User: The target is recombination protein NinB from Sphingobacterium, possibly just one domain: MGLIYFGSVMDGALKIRNKNALVLDLQSLEGKEIEIRISKKKKTRSNEQNRYYWGVVVPIVKQGLIDAGYSREKINNSEIIHELLKSMFCPKEELINEDTGEILVLPPTTTSNSTSQMMDYFEDIKRWCAENLGVYIPEPNEQTSLFVD
The starting minibinder is: MKKYKLDKPATKEELLDLFDEGMDKLAERRGMSEDEKNWMGDYYRDKLEAAPDENAAAYLEKVMNDDLN

Modelled complex:
């Protein structure tokens, strides 16, 4: 049974996110010997993809939907835009009842996406925005310095 | 819709703590997985941490109102 917490090391001190949850878990372990493993956080998505998605793609999609007439109150945070995009463009896993043929569709996720799958995801979003919102999403390597060339 | 506003000056460490609290509240409200909370949160947290100290409070207010509301 492994507990997982995320944090950072600053000046040799460990800072833990979600400290309230940690306190509760430690209370349940009172008096017991424990094993602690610390490792560098693994990422399934590059820092460049992270900056592009949350810094460029999501804001542009959000504004495009607002400009198209969708309610700002209903799309009032970037997580809602992320959920919409996942619903539209992430592959969905299906559970099939082998006896009845009924299908349950699991929520989509980006957690296991490879770099290639993330690039395909971004391309689908860009295509949809151009076709349905009339909105251009710049490529990750586009810069204002293009005007200096 | 609530507007987030800082009542008093804050150090960057305090601003990062306030961000972490806001991100936890968003994740609880939206039922986000830890991975998705961290993916979204890491982007904004990294930008807040990197911001010049004189700009950090304004950046936090913007993020809390535009992205974590």
Where do they meet?

Model: The site spans target helices around N50–G55 and S78–K86, strand residues including M10 and K15, and loop residues including R17 and T111. All structures and binding outcomes here are computed, not measured.

User: Would the binder mutation R45W change predicted binding?

Model: Yes, it strengthens it. In the binder's second helix, R45 sits near the like-charged target R17. Tryptophan rests against that arginine instead, probably replacing repulsion with packing. This candidate becomes the parent sequence.

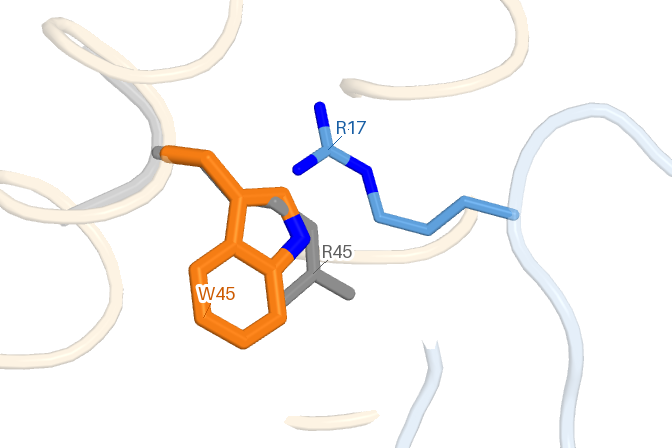
R45W beside target R17, with the old side chain gray, the new one orange and target residues blue. The close-ups each come from a single predicted structure, whose polar contacts are dashed; only those that persist from model to model count as bonds in the text.

User: Is predicted binding worse or better with D66S?

Model: Far worse, with no reliable placement on the target. D66, in the third helix, hydrogen-bonds to target K62 through its backbone. Serine could too, so that contact doesn't explain the loss.

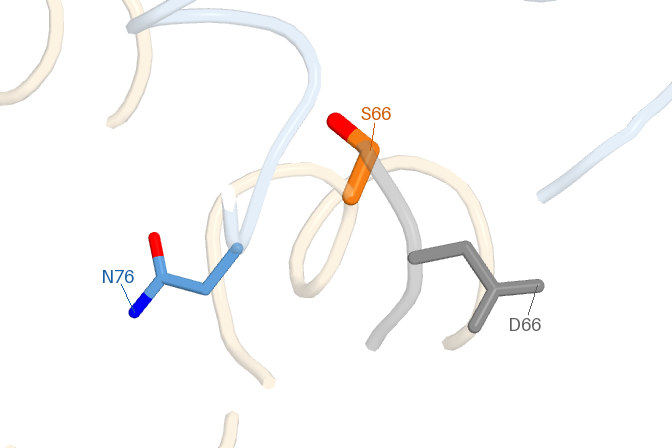
D66S with target N76.

User: Is E13Y/L26H/E34F/W45E predicted to bind worse than the parent sequence?

Model: Yes, far worse, and its position becomes uncertain. In the parent, E13 lies against target M10 and W45 against target R17, while L26 and E34 only graze the target. No single mutation can be blamed.

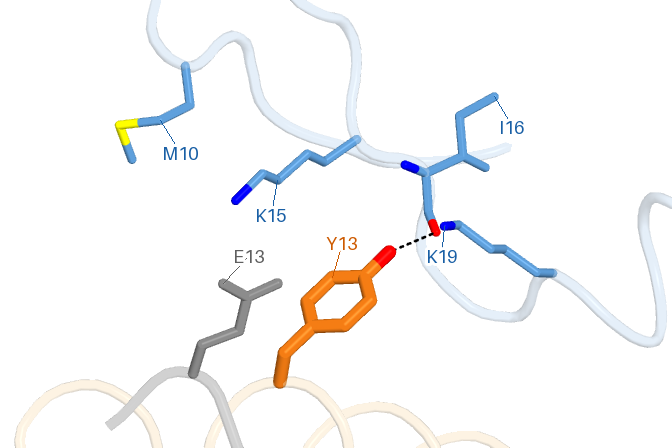
E13Y with target M10, K15, I16 and K19.

User: Can M40F be regarded as beneficial for modelled binding?

Model: No, it is severely detrimental, leaving no dependable binding arrangement. M40, in the second helix, fits against target W54, S78 and E79. A rigid ring may not fit where flexible methionine does.

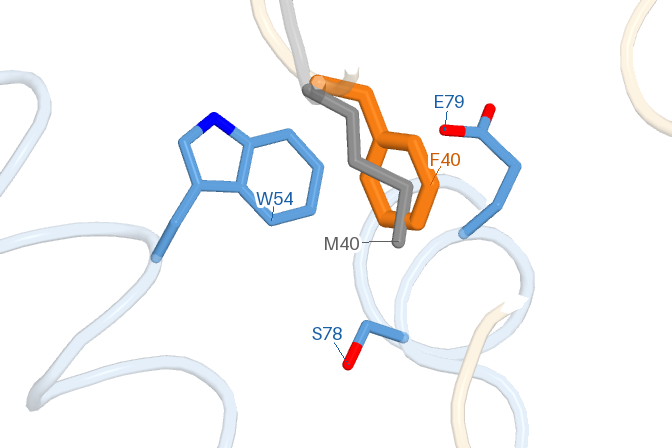
M40F with target W54, S78 and E79.

User: Suppose someone swaps in D17Q. Is that a predicted upgrade?

Model: No, a downgrade. D17, in the first helix, forms a salt bridge with target K15. Neutral glutamine holds no steady contact, suggesting that the charge matters.

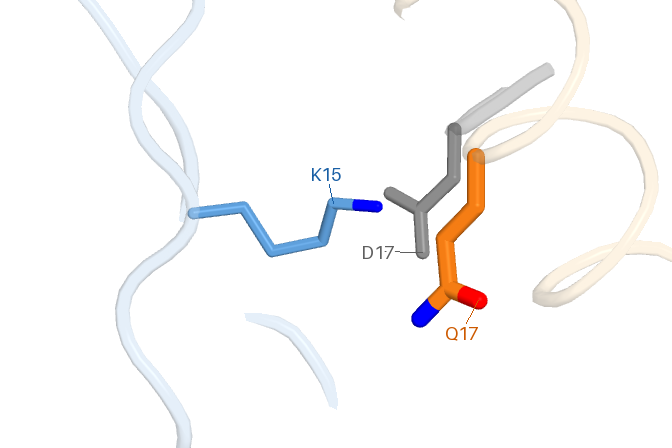
D17Q with target K15.

User: True or false: W39M is expected to outbind the parent sequence.

Model: True, and it becomes the parent. W39, in the second helix, touches target N50, Y53, W54, H82 and neighbors. Methionine keeps only the N50 contacts, while binder K12 and L16 gain contact with target M10. Perhaps the smaller side chain lets the binder settle differently.

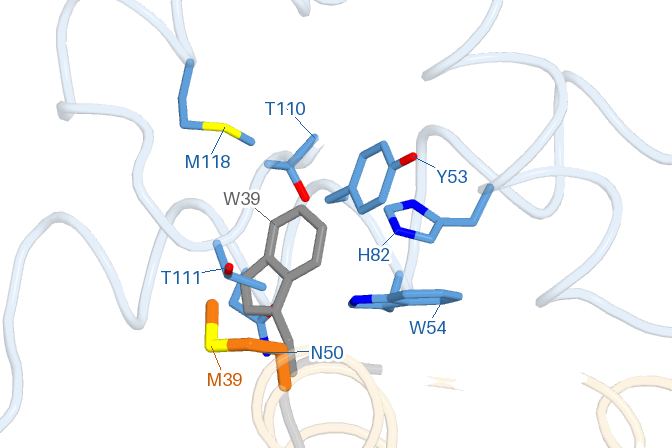
W39M with target N50, Y53, W54 and H82.

User: Would D20M/R30M bind any differently in the predictions?

Model: Yes, much more weakly, without a trustworthy placement. In the first helix, D20 hydrogen-bonds to the target backbone at N18 and K19, and R30 forms a salt bridge with target E79. Methionine can replace neither interaction, though either loss could be responsible.

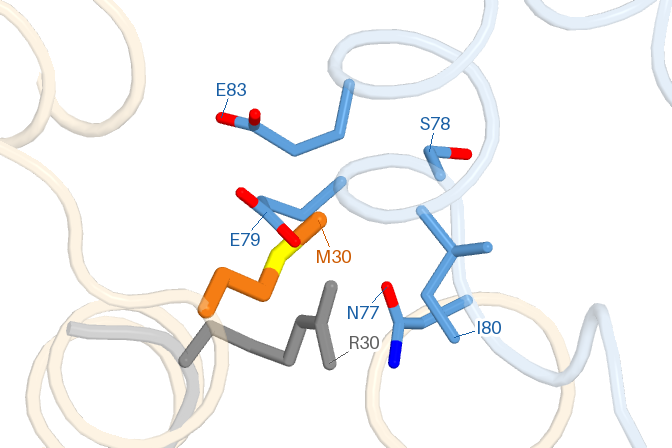
R30M laid onto the parent's pose, with target E79, I80 and E83.

User: Is expected binding worse or better with E36D/K47R?

Model: Better, so both carry forward. The shorter D36 keeps the hydrogen bond to target H82 and the salt bridge to target K86, and trades packing against target T111 for H82. R47 just brushes target V148, where lysine has no steady contact. Their contributions can't be separated.

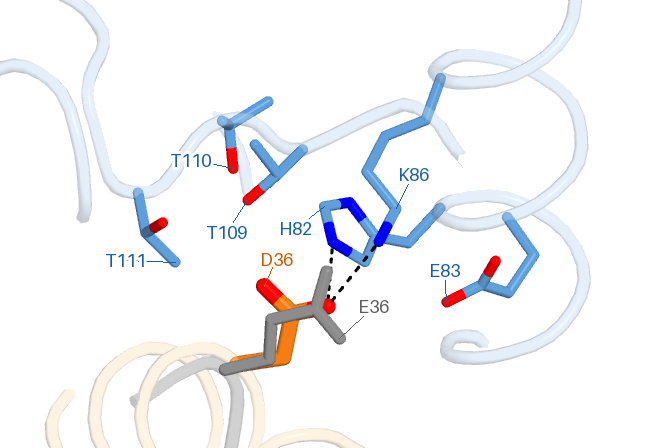
E36D with target H82, E83, K86 and T111.

User: Is E13D a worse binder in the predictions?

Model: No, they're comparable, and the parent stays. Aspartate loses contact with target M10 but escapes the like-charged target D11 and forms a salt bridge with target K15, possibly an even trade.

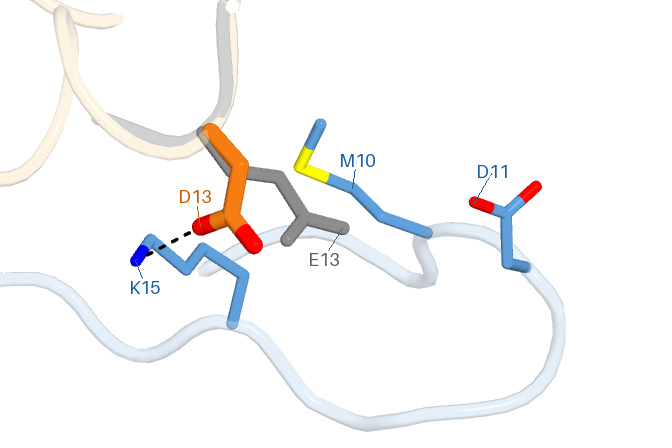
E13D with target M10, D11 and K15.

User: Does L26F/A50E/D66E/L68M count as beneficial for predicted binding?

Model: Yes, and it becomes the parent. F26 lies against target N77 and E79, which leucine only skims, and E50 adds a salt bridge to target R51. E66 keeps the backbone bond to target K62, and M68 stays peripheral. The new contacts plausibly help, but no mutation is isolated.

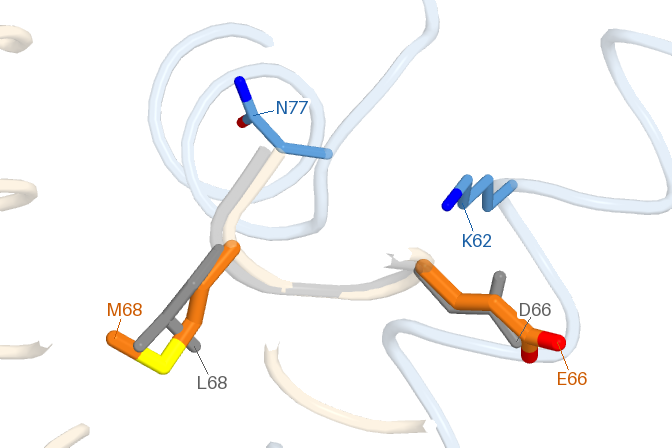
D66E and L68M with target K62 and N77.

User: Would swapping in M39W/M40L/W45R/D67Q upgrade modelled binding?

Model: No, it's a downgrade. W39 regains broad contact, L40 still meets target W54, and Q67 still hydrogen-bonds to target S78. But binder R45 again faces target R17, losing tryptophan's contacts with target G7, S8, K15 and I16. Undoing two earlier gains probably contributes.

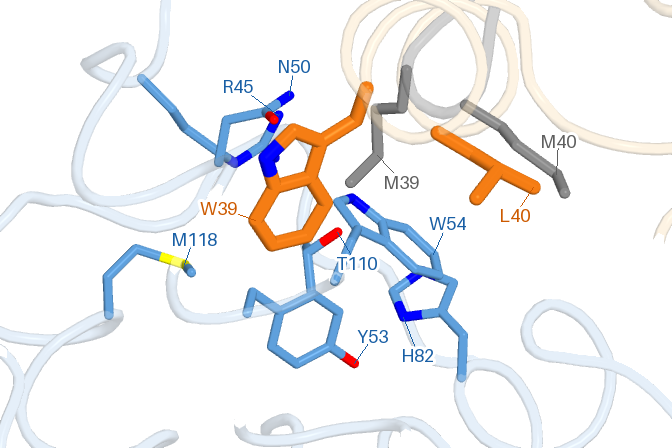
M39W and M40L with target N50, Y53, W54 and H82.

User: True or false: Y43R would outperform the parent in predicted binding.

Model: False, it falls far short, with no credible placement. Y43, in the second helix, nestles against target R51, W54 and G55. Arginine removes the ring and would bring positive charge near R51, and either could hurt.

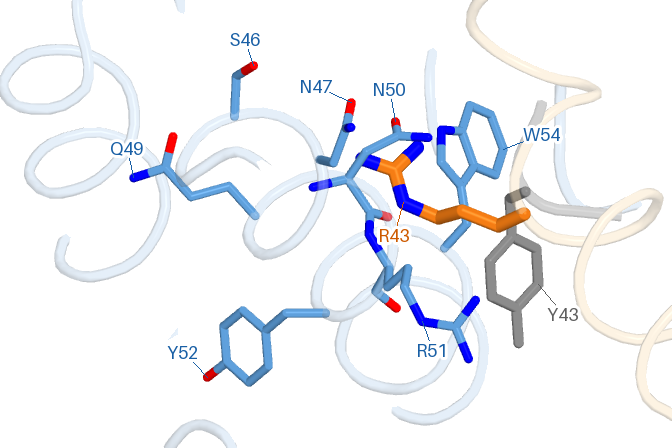
Y43R laid onto the parent's pose, with target N50, R51 and W54.

User: Would K12R/F26L/M32Q/G41S alter expected binding?

Model: Yes, it becomes much weaker. L26 loses phenylalanine's contacts with target N77 and E79, while loop residue Q32 adds a hydrogen bond to E79. R12 still meets target M10, and position 41 remains marginal. These changes don't readily explain so large a drop.

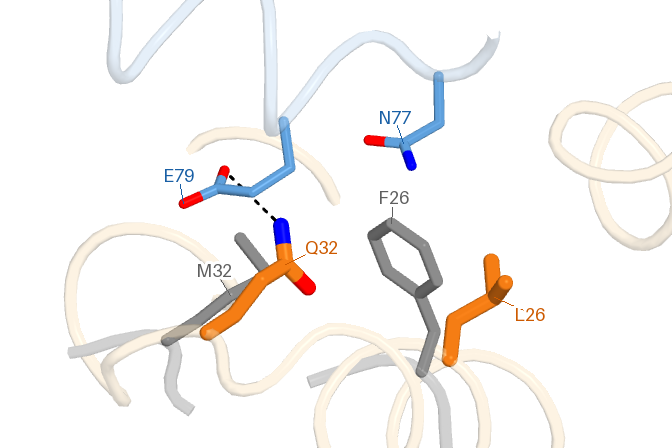
M32Q and F26L with target N77 and E79.

User: Is modelled binding worse or better with E13H?

Model: Neither, so the parent stays. Histidine still lies against target M10 and K15, and exchanges the K15 salt bridge for a hydrogen bond to target D11. This position seems tolerant.

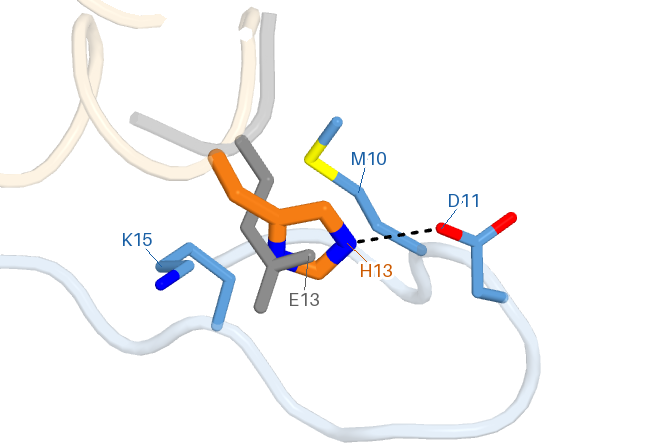
E13H with target M10, D11 and K15.

User: Is W45D/E49W expected to bind worse than the parent?

Model: Yes, worse. D45 gains a salt bridge with target R17 but gives up tryptophan's wider contact with the target's strands. W49 touches target S8 and M10 but loses glutamate's hydrogen bond to S8. The gains apparently don't cover the losses.

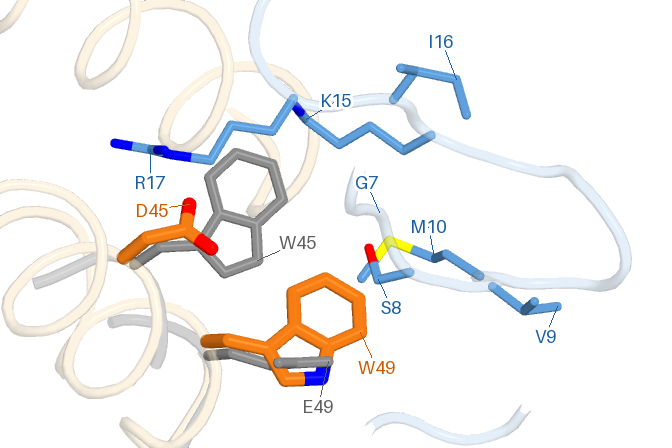
W45D and E49W with target S8, M10, K15 and R17.

User: Can D17Q/E50I be considered beneficial in the binding predictions?

Model: No, it is detrimental. Q17 forfeits salt bridges to target K15 and K19, and I50 forfeits the one to target R51. That fits the earlier D17Q result, though E50I's share is unknown.

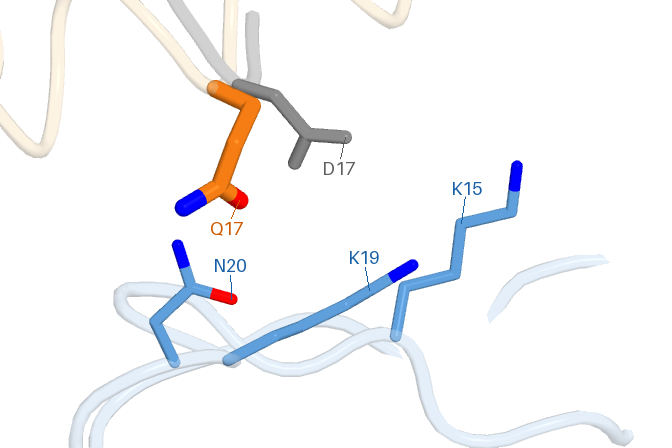
D17Q with target K15, K19 and N20.

User: Suppose E13L/D24Y/E49D/E50R goes in. Is that an upgrade for predicted binding?

Model: No, a downgrade. L13 keeps its packing and D49 still bonds to target S8. However, the salt bridges from 13 to target K15 and from 50 to target R51 vanish, as does D24's hydrogen bond to target N20. These losses may add up.

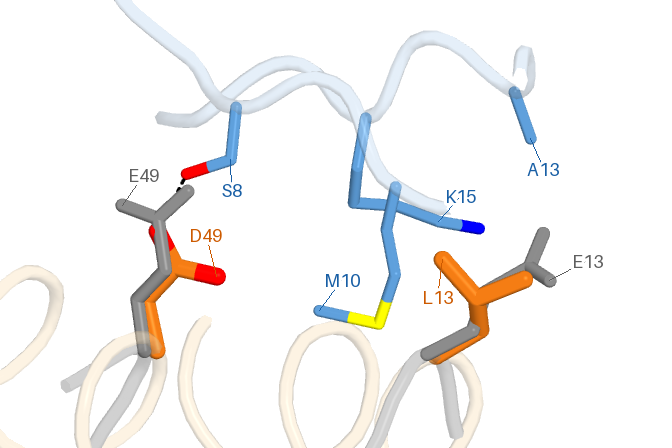
E13L and E49D with target S8, M10 and K15.

User: True or false: M32A/D67E would beat the parent in computed binding.

Model: False, it underperforms. Alanine hardly reaches target E79, which methionine lies against. E67 still hydrogen-bonds to target S78, but no longer backbone to backbone, and binder E66 loses its bond to target K62. Either mutation could be responsible.

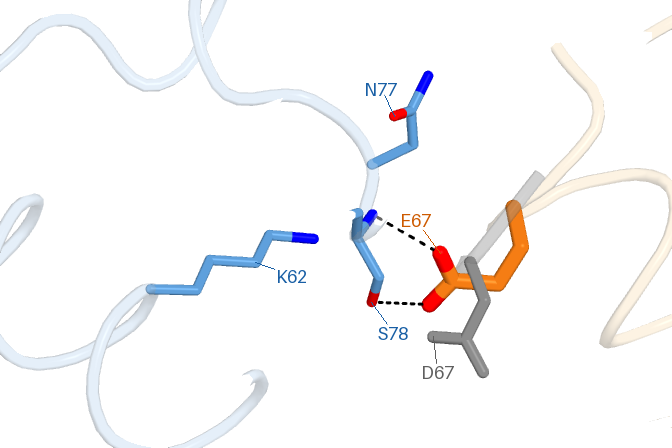
D67E with target K62, N77 and S78.

User: Which design comes out best?

Model: The one carrying L26F/E36D/W39M/R45W/K47R/A50E/D66E/L68M, predicted to bind far better than the start, with a confidently modelled interface: MKKYKLDKPATKEELLDLFDEGMDKFAERRGMSEDDKNMMGDYYWDRLEEAPDENAAAYLEKVMNEDMN

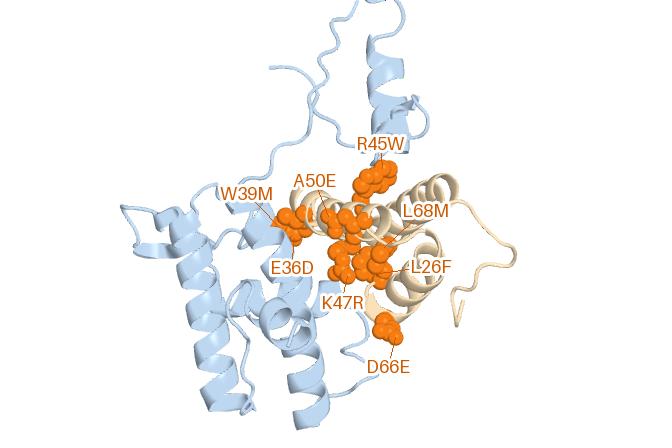
The final complex, with target pale blue, binder pale orange and side chains differing from the start as orange spheres.

User: What does this target want from a binder?

Model: The predictions favor a hydrophobic second-helix face: M39 and M40 against target W54, Y43 against target R51 and W54, and W45 across target K15–R17. They also favor an acid at 17, facing target K15 and K19.

Less certain, because they change only in combinations, are acids at 36 and 50 facing target K86 and R51, D20 and D67 bonding to the target backbone, and F26, R30 and M32 around target E79. Position 13 accepts glutamate, aspartate or histidine.

The predictions argue against tryptophan at 39, phenylalanine at 40, arginine at 43 or 45, glutamine at 17 and serine at 66.